# Designing a minibinder against an IrrE N-terminal-like domain

The target is an IrrE N-terminal-like domain-containing protein from Bacillota.

Target sequence: MTKLEEMLQQMEDKQVVVLEDRRLPRSVKGLYLWDEKQPLIILQPDMDGREKLCVLAEEIGHFETATMDMRYCSRYQIAFQERLAMERAIQWLVPFRGLEKAVRAHIWTPWDCAEYFGITEEMMGQAMDYYQHTAPQELARLKRFAYRHSIP

Starting binder: QIKTVNNLKEFKKIVAEILKPQAENAKKGPGKKPELYPVFFKLADGSSKFLLVDANKPAKDEIGREVALYVLYYIELAKQGVDLSKLSDEDQ

The predicted pose of the binder on its target:
């Protein structure tokens, strides 16, 4: 199964409705409706495969991490929930063990990693920023390994 | 039966017609607690937004108003008993 198919299957198993609808405003790539009874994800259908995967992973991240009643959240709590959703999406799409595997396969440039993971370069950059903050020593060691093995 | 729209203006018109009785009741009757619908959405420029959708309190910006109408449309369909999980089959 592709990563996208796995994500859609998990949403079906958890009874989260995922729709593609071309009538979504053109400037909106996706949305997540928080609801106690029927959470809903709606996607713009005409995204390329990498962008669709990233947008869907972020919306699923909202479903998995927005566990408080979002109707009564402060601006701080909302910003925190947005960060948690992105972090969950990164952990799913770019697990640190996946980075280690990519480096062992001689894949380290941002463009090559984005292709390897099947994601956008923007999401790849966000993943690297995430690991720079959460695992800086481990990431630094991986960067040094990549540098030594990428020089002819 | 799910109403099908061909463009954004028709979509907005349909939502307004569905919500019209609720707006009239809110103006005439005692205040009911608003139904609030939290929405996270991703824009084409890569930014993320949060909107607390309220049928009786339109968003101040154009994108927020469009998202709110779209969300309220699907909520109204669900209230009418439409199975939202089956809508994607009709869009193919």
């Amino acid at each position: 199964m592709t990563k996208l198919e796995e994500m859609l299957q998990q949403m079906e198993d958890k009874q989260v409705v995922v729709l593609e609808d071309r009538r979504l405003p053109r400037s909106v790539k996706g949305l997540y409706l928080w609801d106690e009874k029927q959470p809903l994800i709606i996607l713009q259908p005409d995204m390329d495969g990498r962008e669709k995967l990233c947008v869907l992973a972020e919306e699923i991240g909202h479903f998995e991490t927005a566990t408080m009643d979002m109707r009564y959240c402060s601006r701080y709590q909302i910003a925190f929930q947005e960060r948690l959703a992105m972090e969950r999406a990164i952990q799913w799409l770019v697990p640190f063990r996946g980075l280690e595997k990519a480096v062992r396969a001689h894949i380290w440039t941002p463009w090559d990693c984005a292709e390897y993971f099947g994601i956008t370069e923007e999401m790849m950059g966000q993943a690297m920023d995430y690991y720079q903050h959460t695992a800086p020593q481990e990431l630094a060691r991986l960067k040094r390994f990549a540098y030594r093995h990428s020089i002819p | 039966q799910i109403k099908t729209v061909n463009n954004l203006k028709e979509f907005k018109k349909i939502v307004a017609e569905i919500l019209k009785p609720q707006a009239e009741n809110a103006k005439k009757g005692p205040g009911k607690k608003p139904e609030l619908y939290p929405v996270f959405f991703k824009l084409a420029d890569g930014s993320s937004k949060f909107l607390l959708v309220d049928a009786n309190k339109p968003a101040k910006d154009e994108i927020g108003r469009e998202v709110a109408l779209y969300v309220l449309y699907y909520i109204e369909l669900a209230k009418q008993g439409v199975d939202l999980s089956k809508l994607s089959d009709e869009d193919q």

Every structure and outcome here comes from a prediction of the interface, and none from a measurement.

1. The binder changes A59→P/Y70→L rank higher than the starting design. Y70, on the second helix, lies against target D21, R23, L24 and I42 and hydrogen-bonds to D21. Leucine gives up that bond but keeps the same neighbors, which suggests that nonpolar bulk is enough here. Loop position 59 has no lasting target contact either way. Elsewhere, binder T4 gains a hydrogen bond to target E20, and binder I63 meets target P25. Neither change can be credited alone, and both enter the baseline.

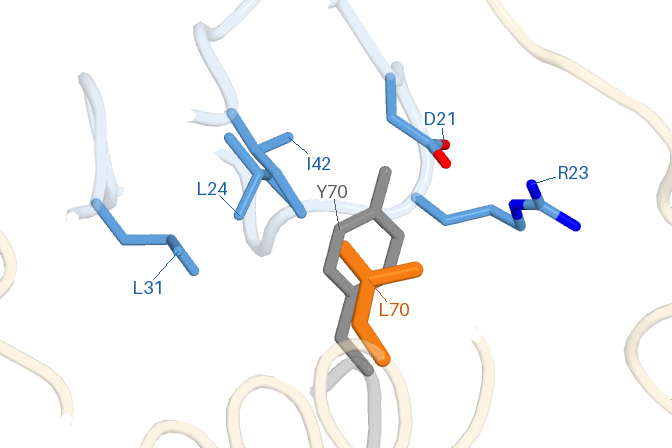
Y70→L beside target D21, R23, L24, L31 and I42, with the old side chain gray, the new one orange and target residues blue. Only one of the repeated predictions is pictured each time, with dashes for its possible hydrogen bonds; the description keeps to bonds found in a majority of the models.

2. With Q1→S/A78→K, the ranking is essentially unchanged. Q1 only grazes target L4 and L8, and serine loses even that. Lysine at 78 reaches from the second helix, as alanine cannot, to form a salt bridge with target D35 and a hydrogen bond to the backbone of target Q38. Meanwhile, binder L43, L70 and V71 lose contact with target V28, D21 and L31, respectively. The baseline stays.

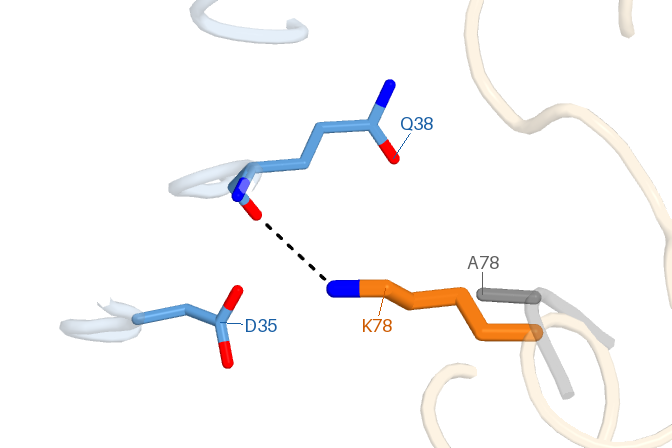
A78→K with target D35 and Q38.

3. L8→Q/A78→K/E90→D ranks level with the baseline and is not kept. Binder K78 makes the same polar links, while binder I63 and V71 come away from target P25 and L31. Position 8, in the binder's first helix, only brushes target R23 as either residue, and loop position 90 stays off the interface.

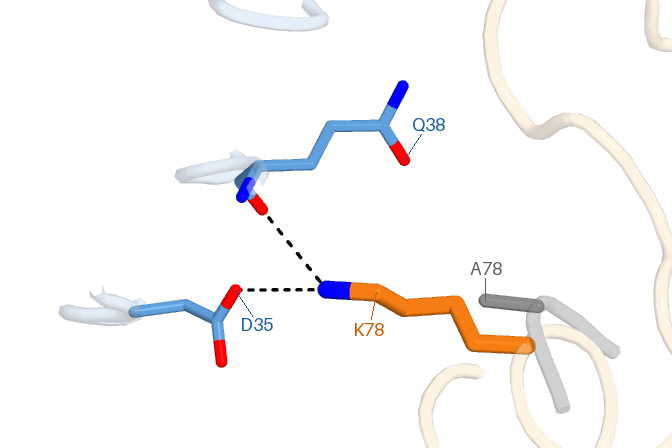
Target D35 and Q38 around the A78→K change.

4. The calculation has no preference between L8→Q/A78→K and the baseline, which stands. Binder Q8 remains peripheral, and binder L84 picks up target L40. Again the lysine bridges to target D35 while binder V71 loses target L31. That loss may offset the bridge, or the charged pair may gain little over being solvated by water.

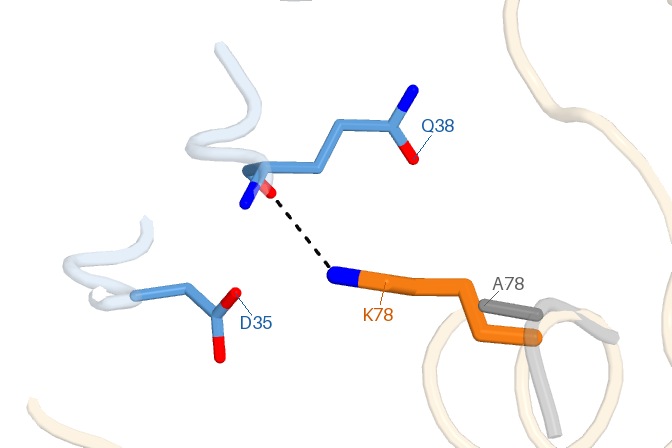
The A78→K site, shown with target D35 and Q38.

5. L8→Q/G64→D is expected to bind about as well as the baseline and is set aside. Binder Q8 still skims target R23, and position 64 on the second helix finds no steady partner as glycine or aspartate. Binder L43 loses its contact with target V28 at no evident cost.

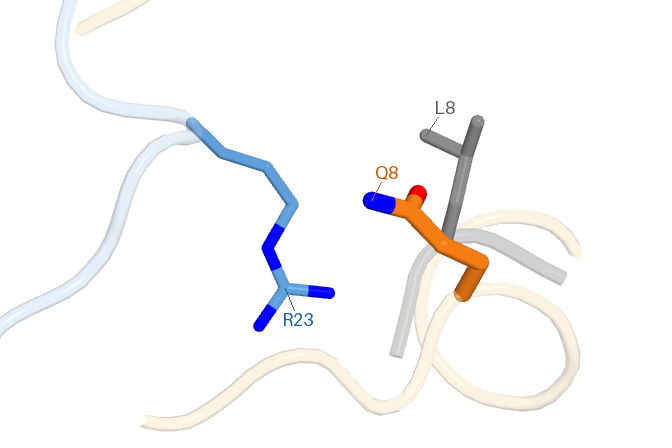
L8→Q next to target R23.

6. E90→D/Q92→N leaves the ranking, and the baseline, where they are. Each change shortens a side chain in the binder's C-terminal tail while preserving its chemistry, and neither position engages the target consistently before or after.

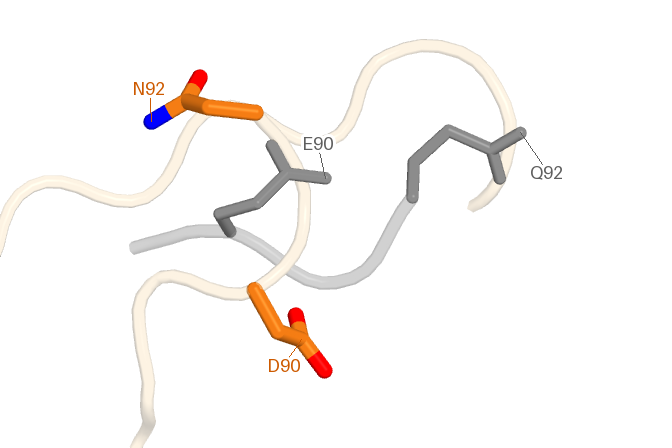
E90→D/Q92→N, with no target residue near enough to draw.

7. V39→E/F40→Y is strongly disfavored by the calculation and is dropped. Both sit on the binder's first strand, which pairs with a target strand. Tyrosine keeps the backbone hydrogen bond to target Y32 and the contacts with target H62, M70 and E82, exchanging side-chain contact with Q81 for Y32. Glutamate, like valine, rests against target L31. Placing a charge against that leucine is a plausible cause of the drop, though this variant does not separate the changes.

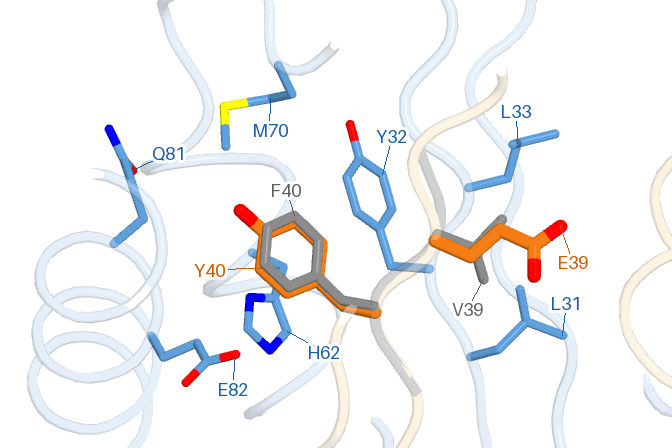
V39→E/F40→Y among target L31, Y32, L33, H62, M70, Q81 and E82.

8. L8→Q/A68→S/A78→K ranks neither higher nor lower, so the baseline holds. Position 68 on the second helix has no stable target contact as either residue, and binder Q8 stays marginal. Binder K78 again links to target D35 and Q38, while the contacts of binder I63 with target P25 and binder V71 with target L31 disappear.

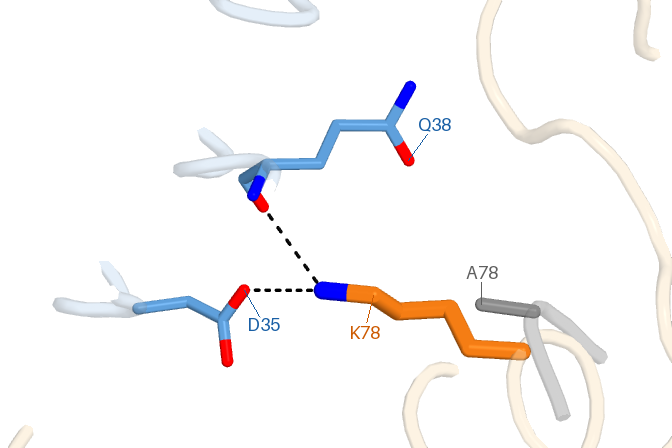
A78→K alongside target D35 and Q38.

9. For N6→D/L84→F, predicted binding is about the same, and neither change is kept. Aspartate loses the faint contact of binder N6 with target R22. In the loop after the second helix, L84 touches target V17, and the larger phenylalanine extends to Q38 and L40 as well. Binder I63 and V71 lose target P25 and L31, however, which may cancel the benefit.

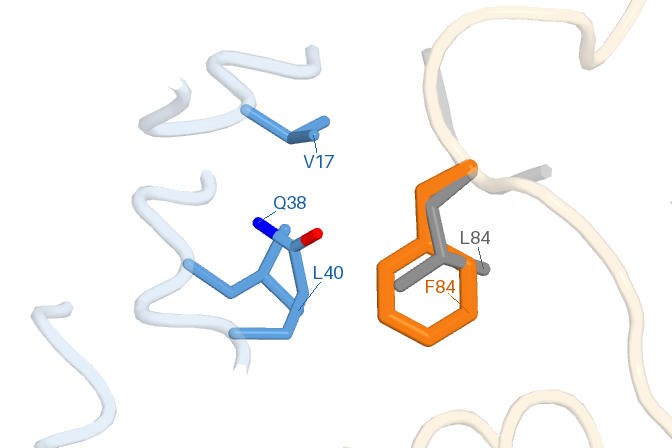
L84→F with target V17, Q38 and L40.

10. N7→L/Y37→T ties with the baseline and goes no further. The backbone hydrogen bond from binder position 7 to target R23 is lost. On the first strand, threonine settles against target L33, where tyrosine only brushes L33 and D35. Binder I2 leaves target L8, V18 and L19, while binder L84 gains target L40 and binder Q92 bonds to the backbone of target E20. Gains and losses appear to balance.

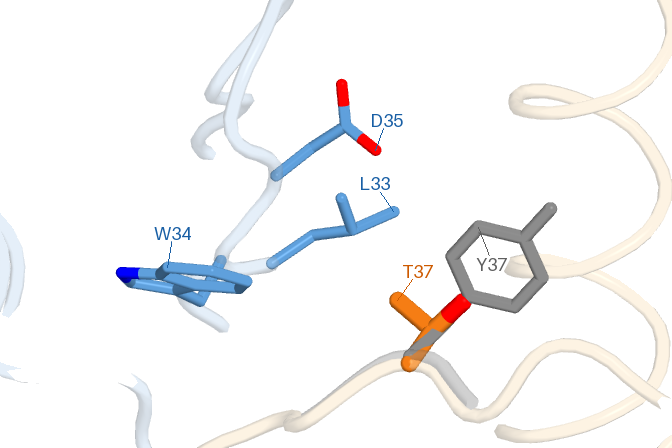
Y37→T beside target L33, W34 and D35.

11. L8→Q/P21→L/A68→S is favored by the calculation and becomes the baseline. The contacts do not explain why: binder position 8 still grazes target R23, positions 21 and 68 remain off the interface, and binder I63 loses target P25. Replacing a proline in the first helix could steady the fold, since proline cannot donate a helical hydrogen bond. That fits the lack of gain from the other two changes in variant 8, but P21→L is not tested alone.

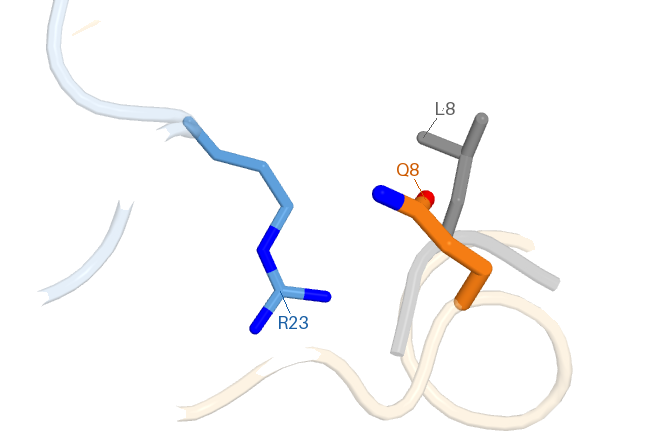
The L8→Q site with target R23.

12. F11→Y/K49→L/L84→F ranks alongside the new baseline and is not adopted. Either aromatic ring at binder position 11 lies against target R23, and either residue at 49, on the second strand, hardly reaches target E82. Binder F84 again spreads across target V17, Q38 and L40, and again binder V71 loses target L31.

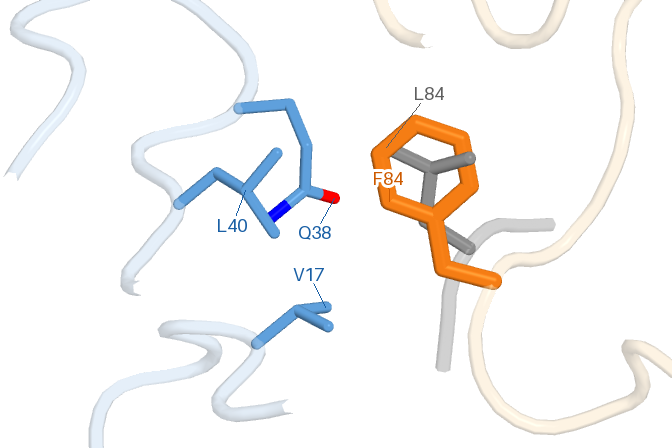
Target V17, Q38 and L40 around L84→F.

13. F40→Y/K49→E/L84→F makes no appreciable difference to the ranking, and the baseline remains. Binder Y40 retains its backbone pairing with target Y32 and its contacts with H62 and M70, but trades target Q81 and E82 for I78, hydrogen-bonding to that residue's backbone. Binder E49 loses the slight contact with target E82, and F84 behaves as before. Tyrosine is thus tolerated at 40 in this setting, which points toward V39→E as the liability in variant 7.

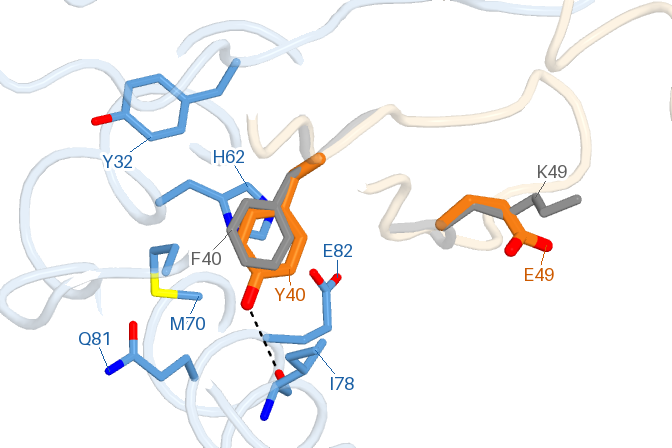
F40→Y/K49→E with target Y32, H62, M70, I78, Q81 and E82.

14. V5→H/Y37→P/K42→A is expected to be a much weaker binder and is discarded. Binder K42 makes backbone hydrogen bonds with target K29 and G30 and a salt bridge with target E58. Alanine cannot form that bridge, proline at 37 loses tyrosine's light contacts and generally suits strands poorly, and histidine loses valine's contact with target L19. The pose shifts, with the strand apparently slipping by two residues: binder A42 now pairs with target Y32, binder A44 pairs with target G30, and binder P38 lets go of target W34. Any of the three changes could contribute.

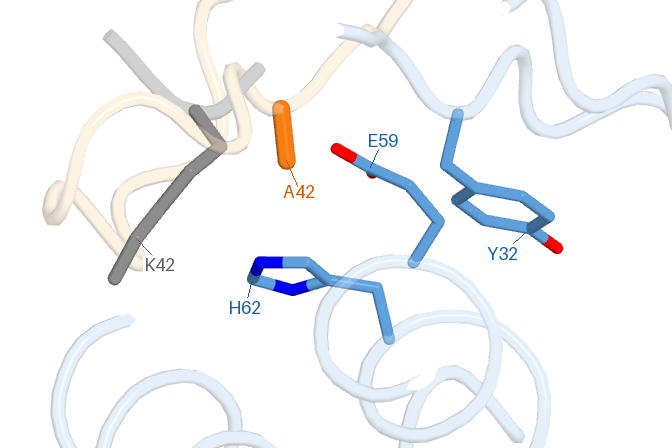
K42→A near target Y32, E59 and H62, with the old binder superimposed on the variant's pose.

15. The calculation is indifferent to A44→S/F50→Y, so the baseline is retained. In the loop between the binder's strands, serine keeps alanine's backbone bond to target S27 and its contacts with S27 and K29. Tyrosine, on the second strand, stays against target I78 and adds a hydrogen bond to the backbone of target M70, perhaps merely replacing one to water.

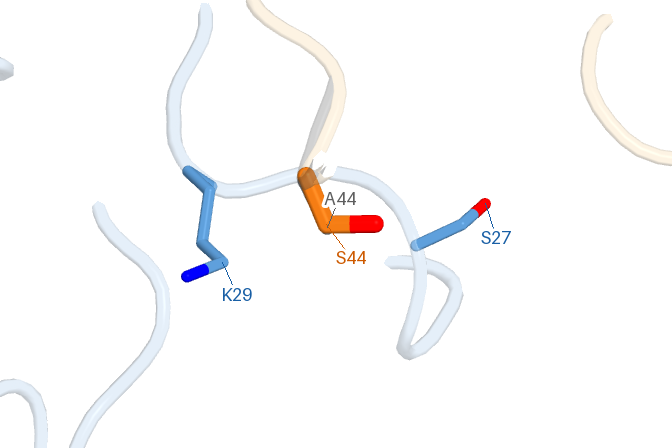
A44→S beside target S27 and K29.

16. V5→A/S85→T ranks about the same and is not carried forward. Alanine preserves the backbone bond to target E20 but no longer reaches target L19, which binder L87 now touches, possibly in compensation. Binder position 85 stays at the fringe of target V17, and binder Y74 sits less closely against target D21.

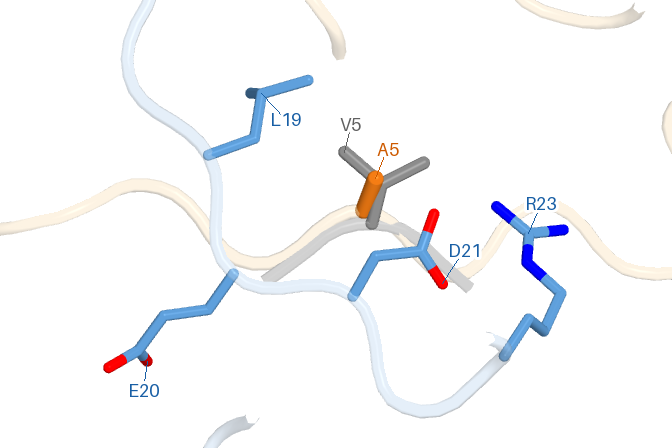
V5→A with target L19, E20, D21 and R23.

The best design is variant 11, which carries L8→Q/P21→L/A59→P/A68→S/Y70→L. It ranks far higher than the start, and its interface is predicted with confidence.

Final binder: QIKTVNNQKEFKKIVAEILKLQAENAKKGPGKKPELYPVFFKLADGSSKFLLVDANKPPKDEIGREVSLLVLYYIELAKQGVDLSKLSDEDQ

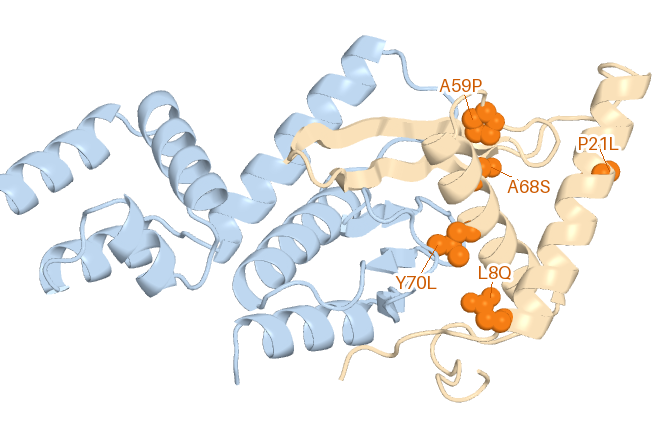
The final complex, with the target pale blue, the binder pale orange and side chains that differ from the start as orange spheres.

The predictions favor a binder whose residues 38 to 44 pair, backbone to backbone, with the target stretch from S27 to W34. Along it, the favored design has nonpolar V39 and F41 against target L31, an aromatic ring at 40 against target H62 and M70, and lysine at 42 which, with binder S48, engages target E58. Phenylalanine or tyrosine at binder position 50 covers target I78.

The binder's second helix supplies a largely hydrophobic face: L70 meets target L24 and I42, V71 and I75 meet target L33, and Y74 covers target L19, L40 and I42 while hydrogen-bonding to target D21. The binder's N-terminal residues add hydrogen bonds to target E20.

The calculation disfavors the combinations that put a charge at binder position 39, or that remove K42 while placing proline in the pairing strand. Extra peripheral contacts from binder K78 or F84 bring no net predicted gain in the variants tried. What the predictions favor is keeping the strand register and its nonpolar neighbors intact, while also considering positions away from the interface that may support the binder's own fold.